# A nanobody against a helical face of Dps

How does a protein cover exposed aromatic rings while also satisfying the polar groups beside them? That is the problem at this site on Dps, the DNA starvation/stationary phase protection protein from Myxococcia. A helix displays leucine, tryptophan and phenylalanine, bordered by arginine, serine and asparagine.

Target sequence: MSTPFSNHVSLPQEAKTQLVDTLNSMLATTSDLRSQVKQAHWNIKGPQFVARHELFDNLAAKLLGYADVIAERAATLGGYATGTVRQSAEHSKLPEYDVRAVDGKHHIKALVDRYSEYTRLIRHAVNQAEKVDDPATEDVYTEILRGTELDMWFLESHLNV

Starting nanobody: EVQLQESGGGLVQAGGSLRLSCAASGSSSSIYNAGWYRQAPGKQREVVAVITSDGLTSYVDSVKGRFTISRDNAKNTVYLQMNSLKPEDTAVYYCNVKFADRLSYSEWGKGTLVTVSS

The predicted pose of the binder on its target:
């Protein structure tokens, strides 16, 4: 049962269950995106290495913060947060990262593609929270959406040379 | 045609300050998103700072705390305040602007030279 804990949040139990399921899907996907950003961080070579290396480290830190906010909302709604490495690997909605890429532009393009998919998934999650009348969860997703769209554009700006 | 003109560059001693401006002229719509880029001699152009239409900013780590990107929507102008300048900041600085009526591409300015002496 995805919402085994009782709580006094004034939403129908069916809505809490749906929200927790989506929050855990996004937790897995957020954790995986962070892991792919760290993969790029560890393996990037070539021109502008220092700036790109620092960029990826900053992006990973922001994604870790987003994962925490998502997990805590799931808990508030009476669910288990499911955020282990194995759970994230099983439930992430992102495509696998090319582990052999070392070219800096390739890494940035791959991350832009992942951020594009991630922001699409977050938009869907915003719509779901709106449909079940949960403005608090909608606000969590909206904050993440704004931050990740800025970060995706900053990634793109590193290619705009 | 839309033209972007950077101004405010020049020679400054290390530790000094400069303010760059990027003004749009011609029959242009409002600036949507904008950024400052730089190209040092013999190096590739790199992003320095970006600003969204609603004022969110991002900076490369090498300029954080020293540079501030800002905008004046009434003047259709984007600024880069550069403080605590270092010789490593020596470059030609370019603005890049995406206009609200043509979001599919962006326009480059002509560049302004900043030279920081030690």

Every structure and outcome here is computed, and none is measured. Numbering runs sequentially along each chain, without an antibody scheme, and residues belong to the binder unless marked as the target's. Each candidate is built from and compared with the baseline, the best design so far.

## The aromatic patch and its borders

Candidate 1. Ile51 in CDR2 grazes target Trp153, and Asn96 in CDR3 hydrogen-bonds to target Asn160. What does Ile51→Thr/Asn96→Phe do?

Result: Computed binding goes down sharply, and no reliable pose emerges. Phenylalanine cannot reproduce the amide's hydrogen bond, though either swap could be responsible.

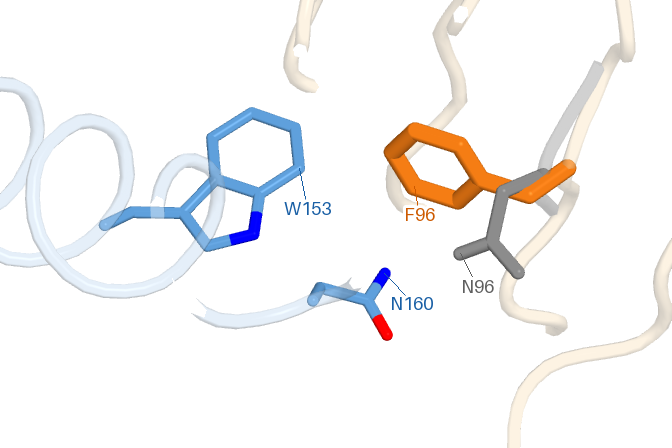
Asn96→Phe overlaid on the baseline pose, with the old side chain gray, the new one orange, and target Trp153 and Asn160 blue. The close-ups each come from a single predicted structure, whose polar contacts are dashed; the text follows the consensus of the predictions, so the two can differ.

Candidate 2. Val50 in CDR2 rests against target Trp153 and Phe154. How does adding a ring through Val50→Phe fare?

Result: It ranks lower, and its placement is uncertain. The ring may not fit the space valine occupies.

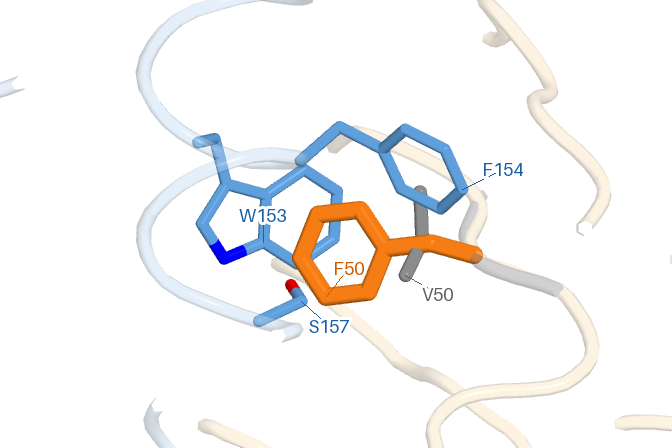
Val50→Phe overlaid on the baseline pose, beside target Trp153, Phe154 and Ser157.

Candidate 3. Ser58 in CDR2 lies against target Phe154, while Ser28 in CDR1 and Ser104 in CDR3 make no lasting contact. What follows from Ser28→Gly/Ser58→Ala/Ser104→Asp?

Result: This candidate comes out ahead in the prediction and becomes the baseline. Ala58 still meets target Phe154, and the other two remain disengaged. Shedding a hydroxyl may suit that nonpolar ring, but no swap can be credited alone.

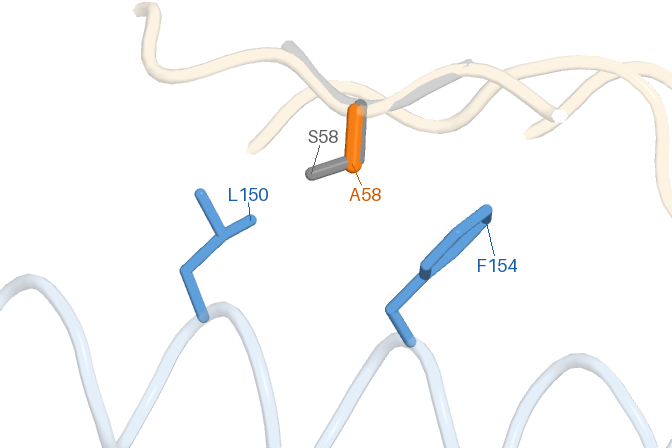
Ser58→Ala beside target Leu150 and Phe154.

Candidate 4. Val50→Leu lengthens the side chain touching target Trp153 and Phe154. Which way does the prediction move?

Result: Computed binding drops steeply. Leu50 still touches both rings. Framework Tyr37 gains a hydrogen bond to target Ser157, and Ala58 reaches target Leu150, but Tyr37 and Trp108 lose their hold on target Asn160, including Tyr37's hydrogen bond. The longer side chain probably shifts the binder, at a cost some distance away.

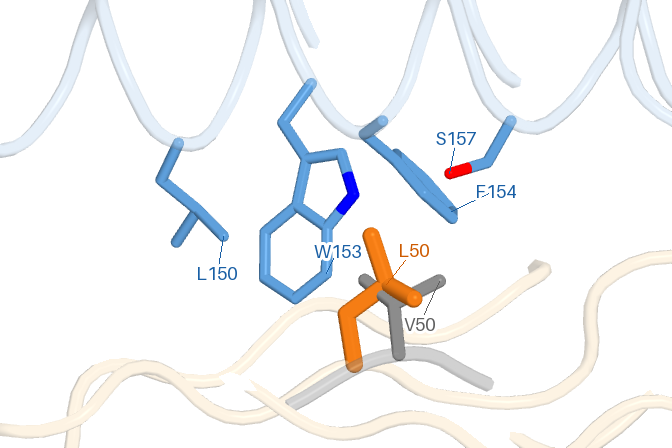
Val50→Leu among target Leu150, Trp153, Phe154 and Ser157.

Candidate 5. Val50→Thr keeps valine's shape beside target Trp153 and Phe154, exchanging a methyl for a hydroxyl. Does that matter?

Result: The design is expected to be a much weaker binder and has no dependable pose. Burying a hydroxyl against the rings likely costs it water without supplying a good replacement partner.

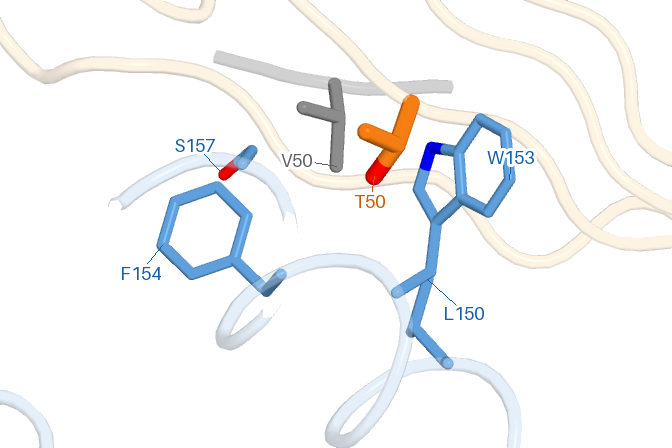
Val50→Thr among target Leu150, Trp153, Phe154 and Ser157.

## CDR3 and the polar edge

Candidate 6. Phe99 in CDR3 has no consistent partner on the target. What is the effect of Phe99→Leu?

Result: The ranking is essentially unchanged, so the baseline keeps Phe99. Leucine finds no partner either, which may explain the indifference.

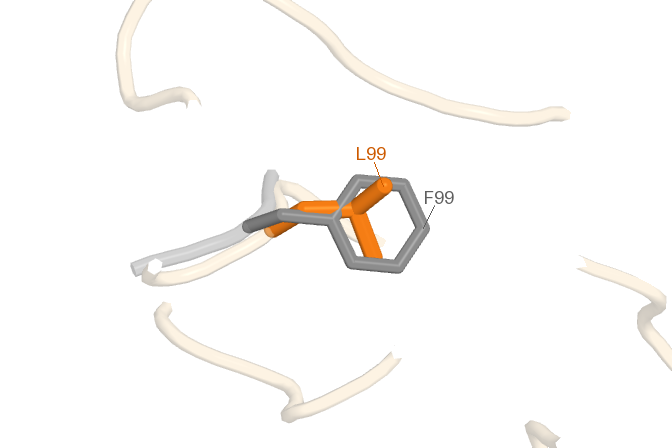
Phe99→Leu, with no target residue near enough to draw.

Candidate 7. In CDR2, Thr57 brushes target Leu150 and Tyr59 brushes target Phe154, while Asn96 hydrogen-bonds to target Asn160. Where does Thr57→Val/Tyr59→Leu/Asn96→Lys rank?

Result: Far lower, without a settled binding position. Lysine is longer than asparagine and cannot accept a hydrogen bond, so it may suit target Asn160 poorly. The CDR2 swaps could also contribute.

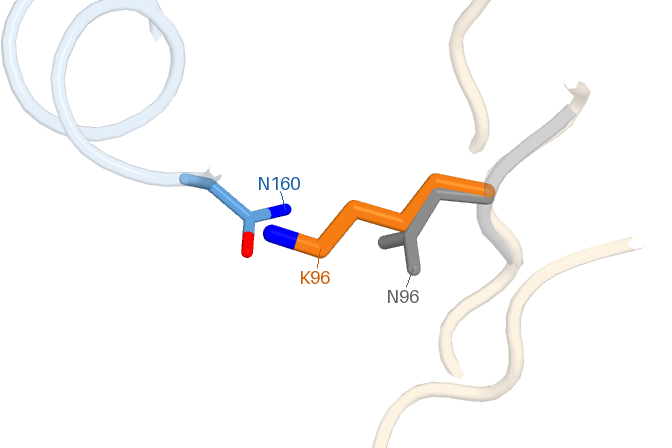
Asn96→Lys overlaid on the baseline pose, near target Asn160.

## Around the target's tryptophan

Candidate 8. Asn33 in CDR1 leans on target Trp153, and Val50 touches both that ring and target Phe154. What happens with Asn33→Glu/Val50→Gly?

Result: The pair comes out far behind in the prediction, which cannot place it reliably. Glycine may leave a cavity and glutamate puts charge beside a ring, but their effects are not separated.

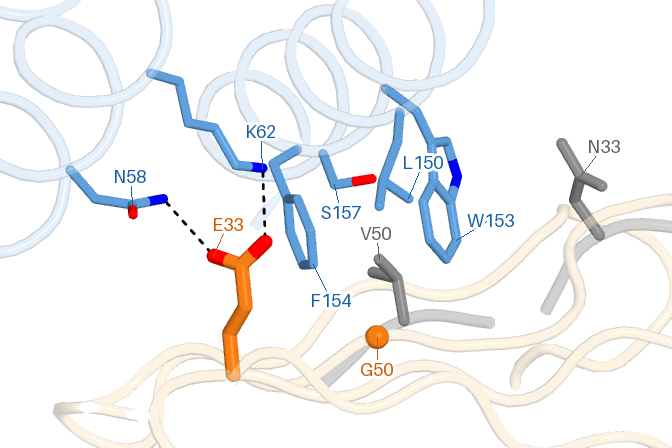
Asn33→Glu/Val50→Gly with target residues including Leu150, Trp153 and Phe154.

Candidate 9. Ile51 only skims target Trp153. What does the larger side chain of Ile51→Phe bring?

Result: Computed binding goes down a long way. Phe51 still only skims the ring, and Tyr37 loses its packing against target Asn160. Position 51 may mainly support the binder's own fold, where added bulk could distort the binding face.

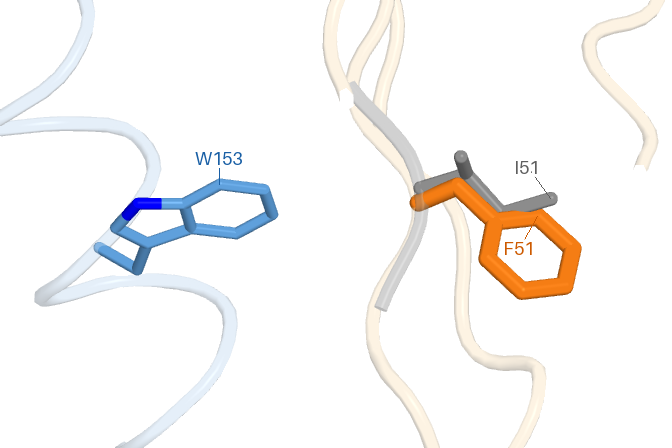
Ile51→Phe near target Trp153.

Candidate 10. Val50→Ile preserves valine's branching and adds one carbon against target Trp153 and Phe154. How does it compare?

Result: It ranks far lower, with no trustworthy pose. Taken with leucine, phenylalanine and threonine, this suggests that position 50 needs both a close fit and a nonpolar surface.

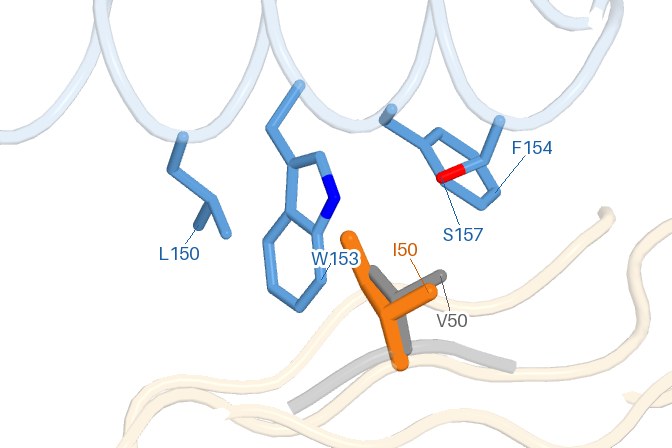
Val50→Ile among target Leu150, Trp153, Phe154 and Ser157.

Candidate 11. Thr52 in CDR2 sits against target Trp153, and Tyr59 lightly touches target Phe154. What comes of Thr52→Lys/Tyr59→Gly?

Result: A much weaker binder is expected, and its orientation is unresolved. Lysine may crowd the target helix, or glycine may loosen the binder's strand.

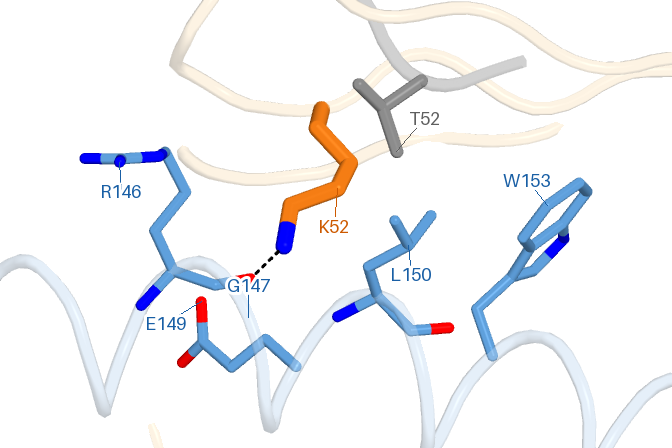
Thr52→Lys with target residues including Arg146, Leu150 and Trp153.

Candidate 12. Ile51 grazes target Trp153, Leu56 in CDR2 covers target Arg146 and Leu150, and Asn96 hydrogen-bonds to target Asn160. How does Ile51→Ala/Leu56→Ser/Asn96→Lys fare?

Result: It comes out behind in the prediction. Ala51 still grazes the ring, Ser56 keeps only target Leu150, and Lys96 scarcely reaches target Asn160, with which Tyr37 loses both its hydrogen bond and its packing. Ala58 gains contact with target Leu150, and Tyr105 with target Trp153, apparently too little to offset the losses at both ends of the site.

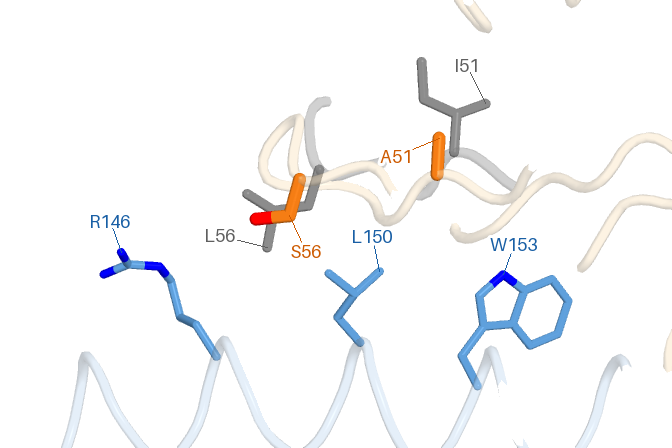
Ile51→Ala/Leu56→Ser near target Arg146, Leu150 and Trp153.

Candidate 13. Val50 meets target Trp153 and Phe154, and the latter ring also touches Ala58 and, faintly, Tyr59. What does redistributing bulk through Val50→Ala/Ala58→Met/Tyr59→Leu do?

Result: Computed binding falls heavily, leaving no well-defined complex. Methionine may be unable to fill the space vacated at position 50, although the three swaps cannot be judged separately.

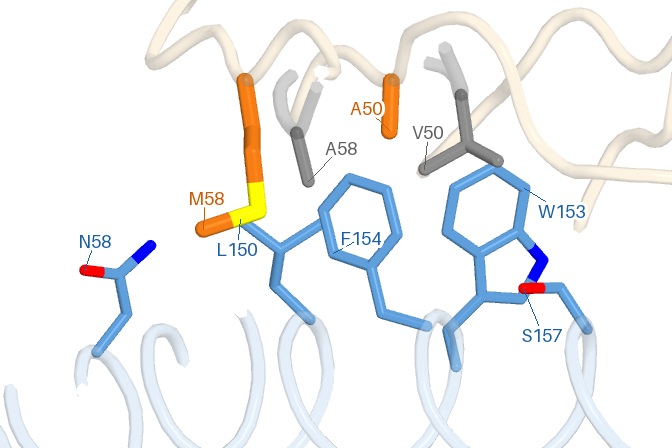
Val50→Ala/Ala58→Met with target residues including Leu150, Trp153 and Phe154.

Candidate 14. Val50 and Thr52 share target Trp153, while target Phe154 contacts Val50 and just reaches Tyr59. Where does Val50→Arg/Thr52→Val/Tyr59→Leu land?

Result: It ranks far below the baseline and lacks a convincing pose. Burying a long, charged arginine against the rings is a plausible cause, though it is not tested alone.

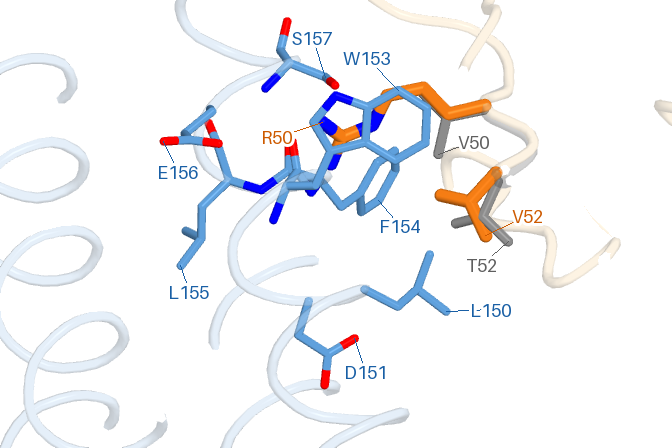
Val50→Arg/Thr52→Val overlaid on the baseline pose, with target residues including Leu150, Trp153 and Phe154.

## The loops and the rim of the interface

Candidate 15. Neither Tyr105 nor Ser106 in CDR3 touches the target consistently. What does Tyr105→Leu/Ser106→Thr change?

Result: Computed binding goes up, and both swaps enter the baseline. Neither new residue makes steady contact. Elsewhere, Tyr37 gains a hydrogen bond to target Ser157, Ala58 reaches target Leu150, and Lys98 settles against target Trp153 as Thr52 leaves it. The benefit looks indirect, perhaps through a repositioned CDR3.

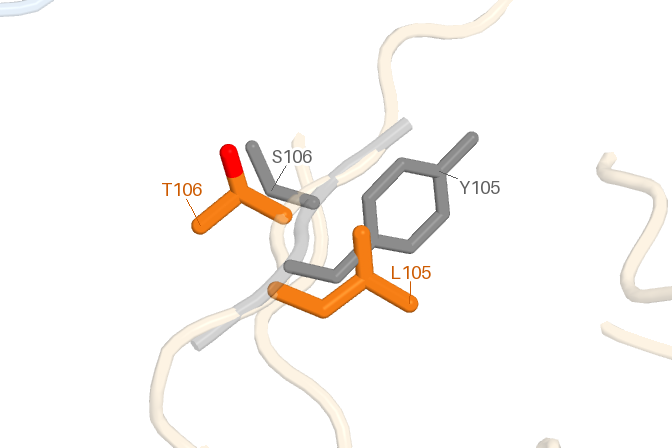
Tyr105→Leu/Ser106→Thr, with no target residue within drawing range.

Candidate 16. Ala34 in CDR1 and Ile51 each make glancing contact with target Trp153. How do the rings of Ala34→Tyr/Ile51→Trp fare?

Result: The candidate finishes far behind in the prediction, with its position in doubt. One or both rings may crowd the binder's own structure.

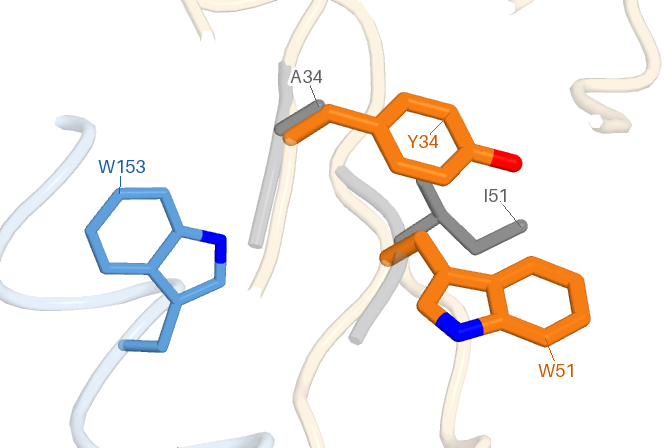
Ala34→Tyr/Ile51→Trp overlaid on the baseline pose, near target Trp153.

Candidate 17. Tyr59 makes only marginal contact with target Phe154. What does the smaller side chain of Tyr59→Ser do?

Result: The design ranks higher and becomes the baseline. Ser59 has the same marginal contact, so the contacts do not explain the gain.

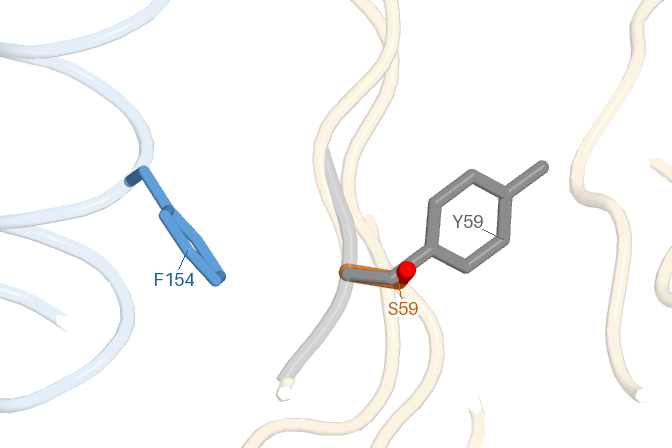
Tyr59→Ser near target Phe154.

## The whole interface

The best design is candidate 17, which carries Ser28→Gly/Ser58→Ala/Tyr59→Ser/Ser104→Asp/Tyr105→Leu/Ser106→Thr. It is expected to be a much stronger binder than the starting nanobody, and its interface is predicted with confidence.

Final sequence: EVQLQESGGGLVQAGGSLRLSCAASGSGSSIYNAGWYRQAPGKQREVVAVITSDGLTASVDSVKGRFTISRDNAKNTVYLQMNSLKPEDTAVYYCNVKFADRLDLTEWGKGTLVTVSS

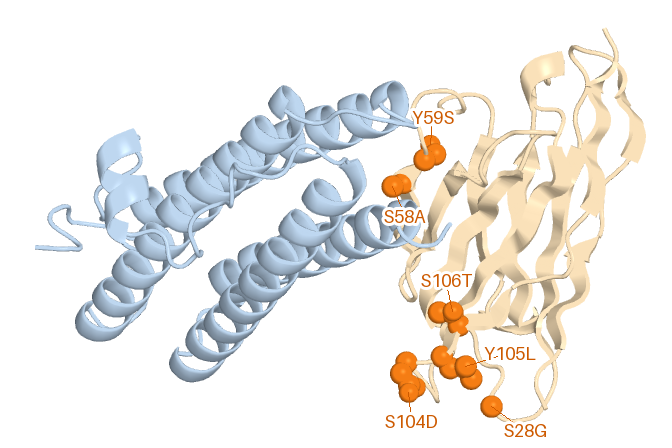
The final complex, with the target pale blue, the binder pale orange, and side chains that differ from the start as orange spheres.

The predictions favor a compact, nonpolar center. Val50 covers target Trp153 and Phe154, with Val47, Ala58 and Val60 also meeting the phenylalanine. Asn33 and Lys98 flank the tryptophan, which forms a hydrogen bond with the backbone of Ala34. Valine at position 50 is the best-supported preference, since every single swap there ranks lower.

At the edges, the favored design supplies polar partners. Tyr37 hydrogen-bonds to target Ser157 and Asn160, and that asparagine also bonds to Asn96 and rests against Trp108. At the other end, Thr52, Leu56 and Ala58 cover target Leu150, while Asp54 forms a salt bridge with target Arg146. Asp54 and the framework contacts are never swapped, so their value is inferred from the modelled structure.

The predictions argue against extra bulk or polarity at position 50, aromatic rings at 51, and changes that pull Tyr37 away from target Asn160. Replacing Asn96 also looks unfavorable, though it is tried only in combinations. They favor keeping those features and adjusting the surroundings, with serine at 59 and, as parts of combined swaps, alanine at 58 and changes to CDR3 residues outside the contact surface.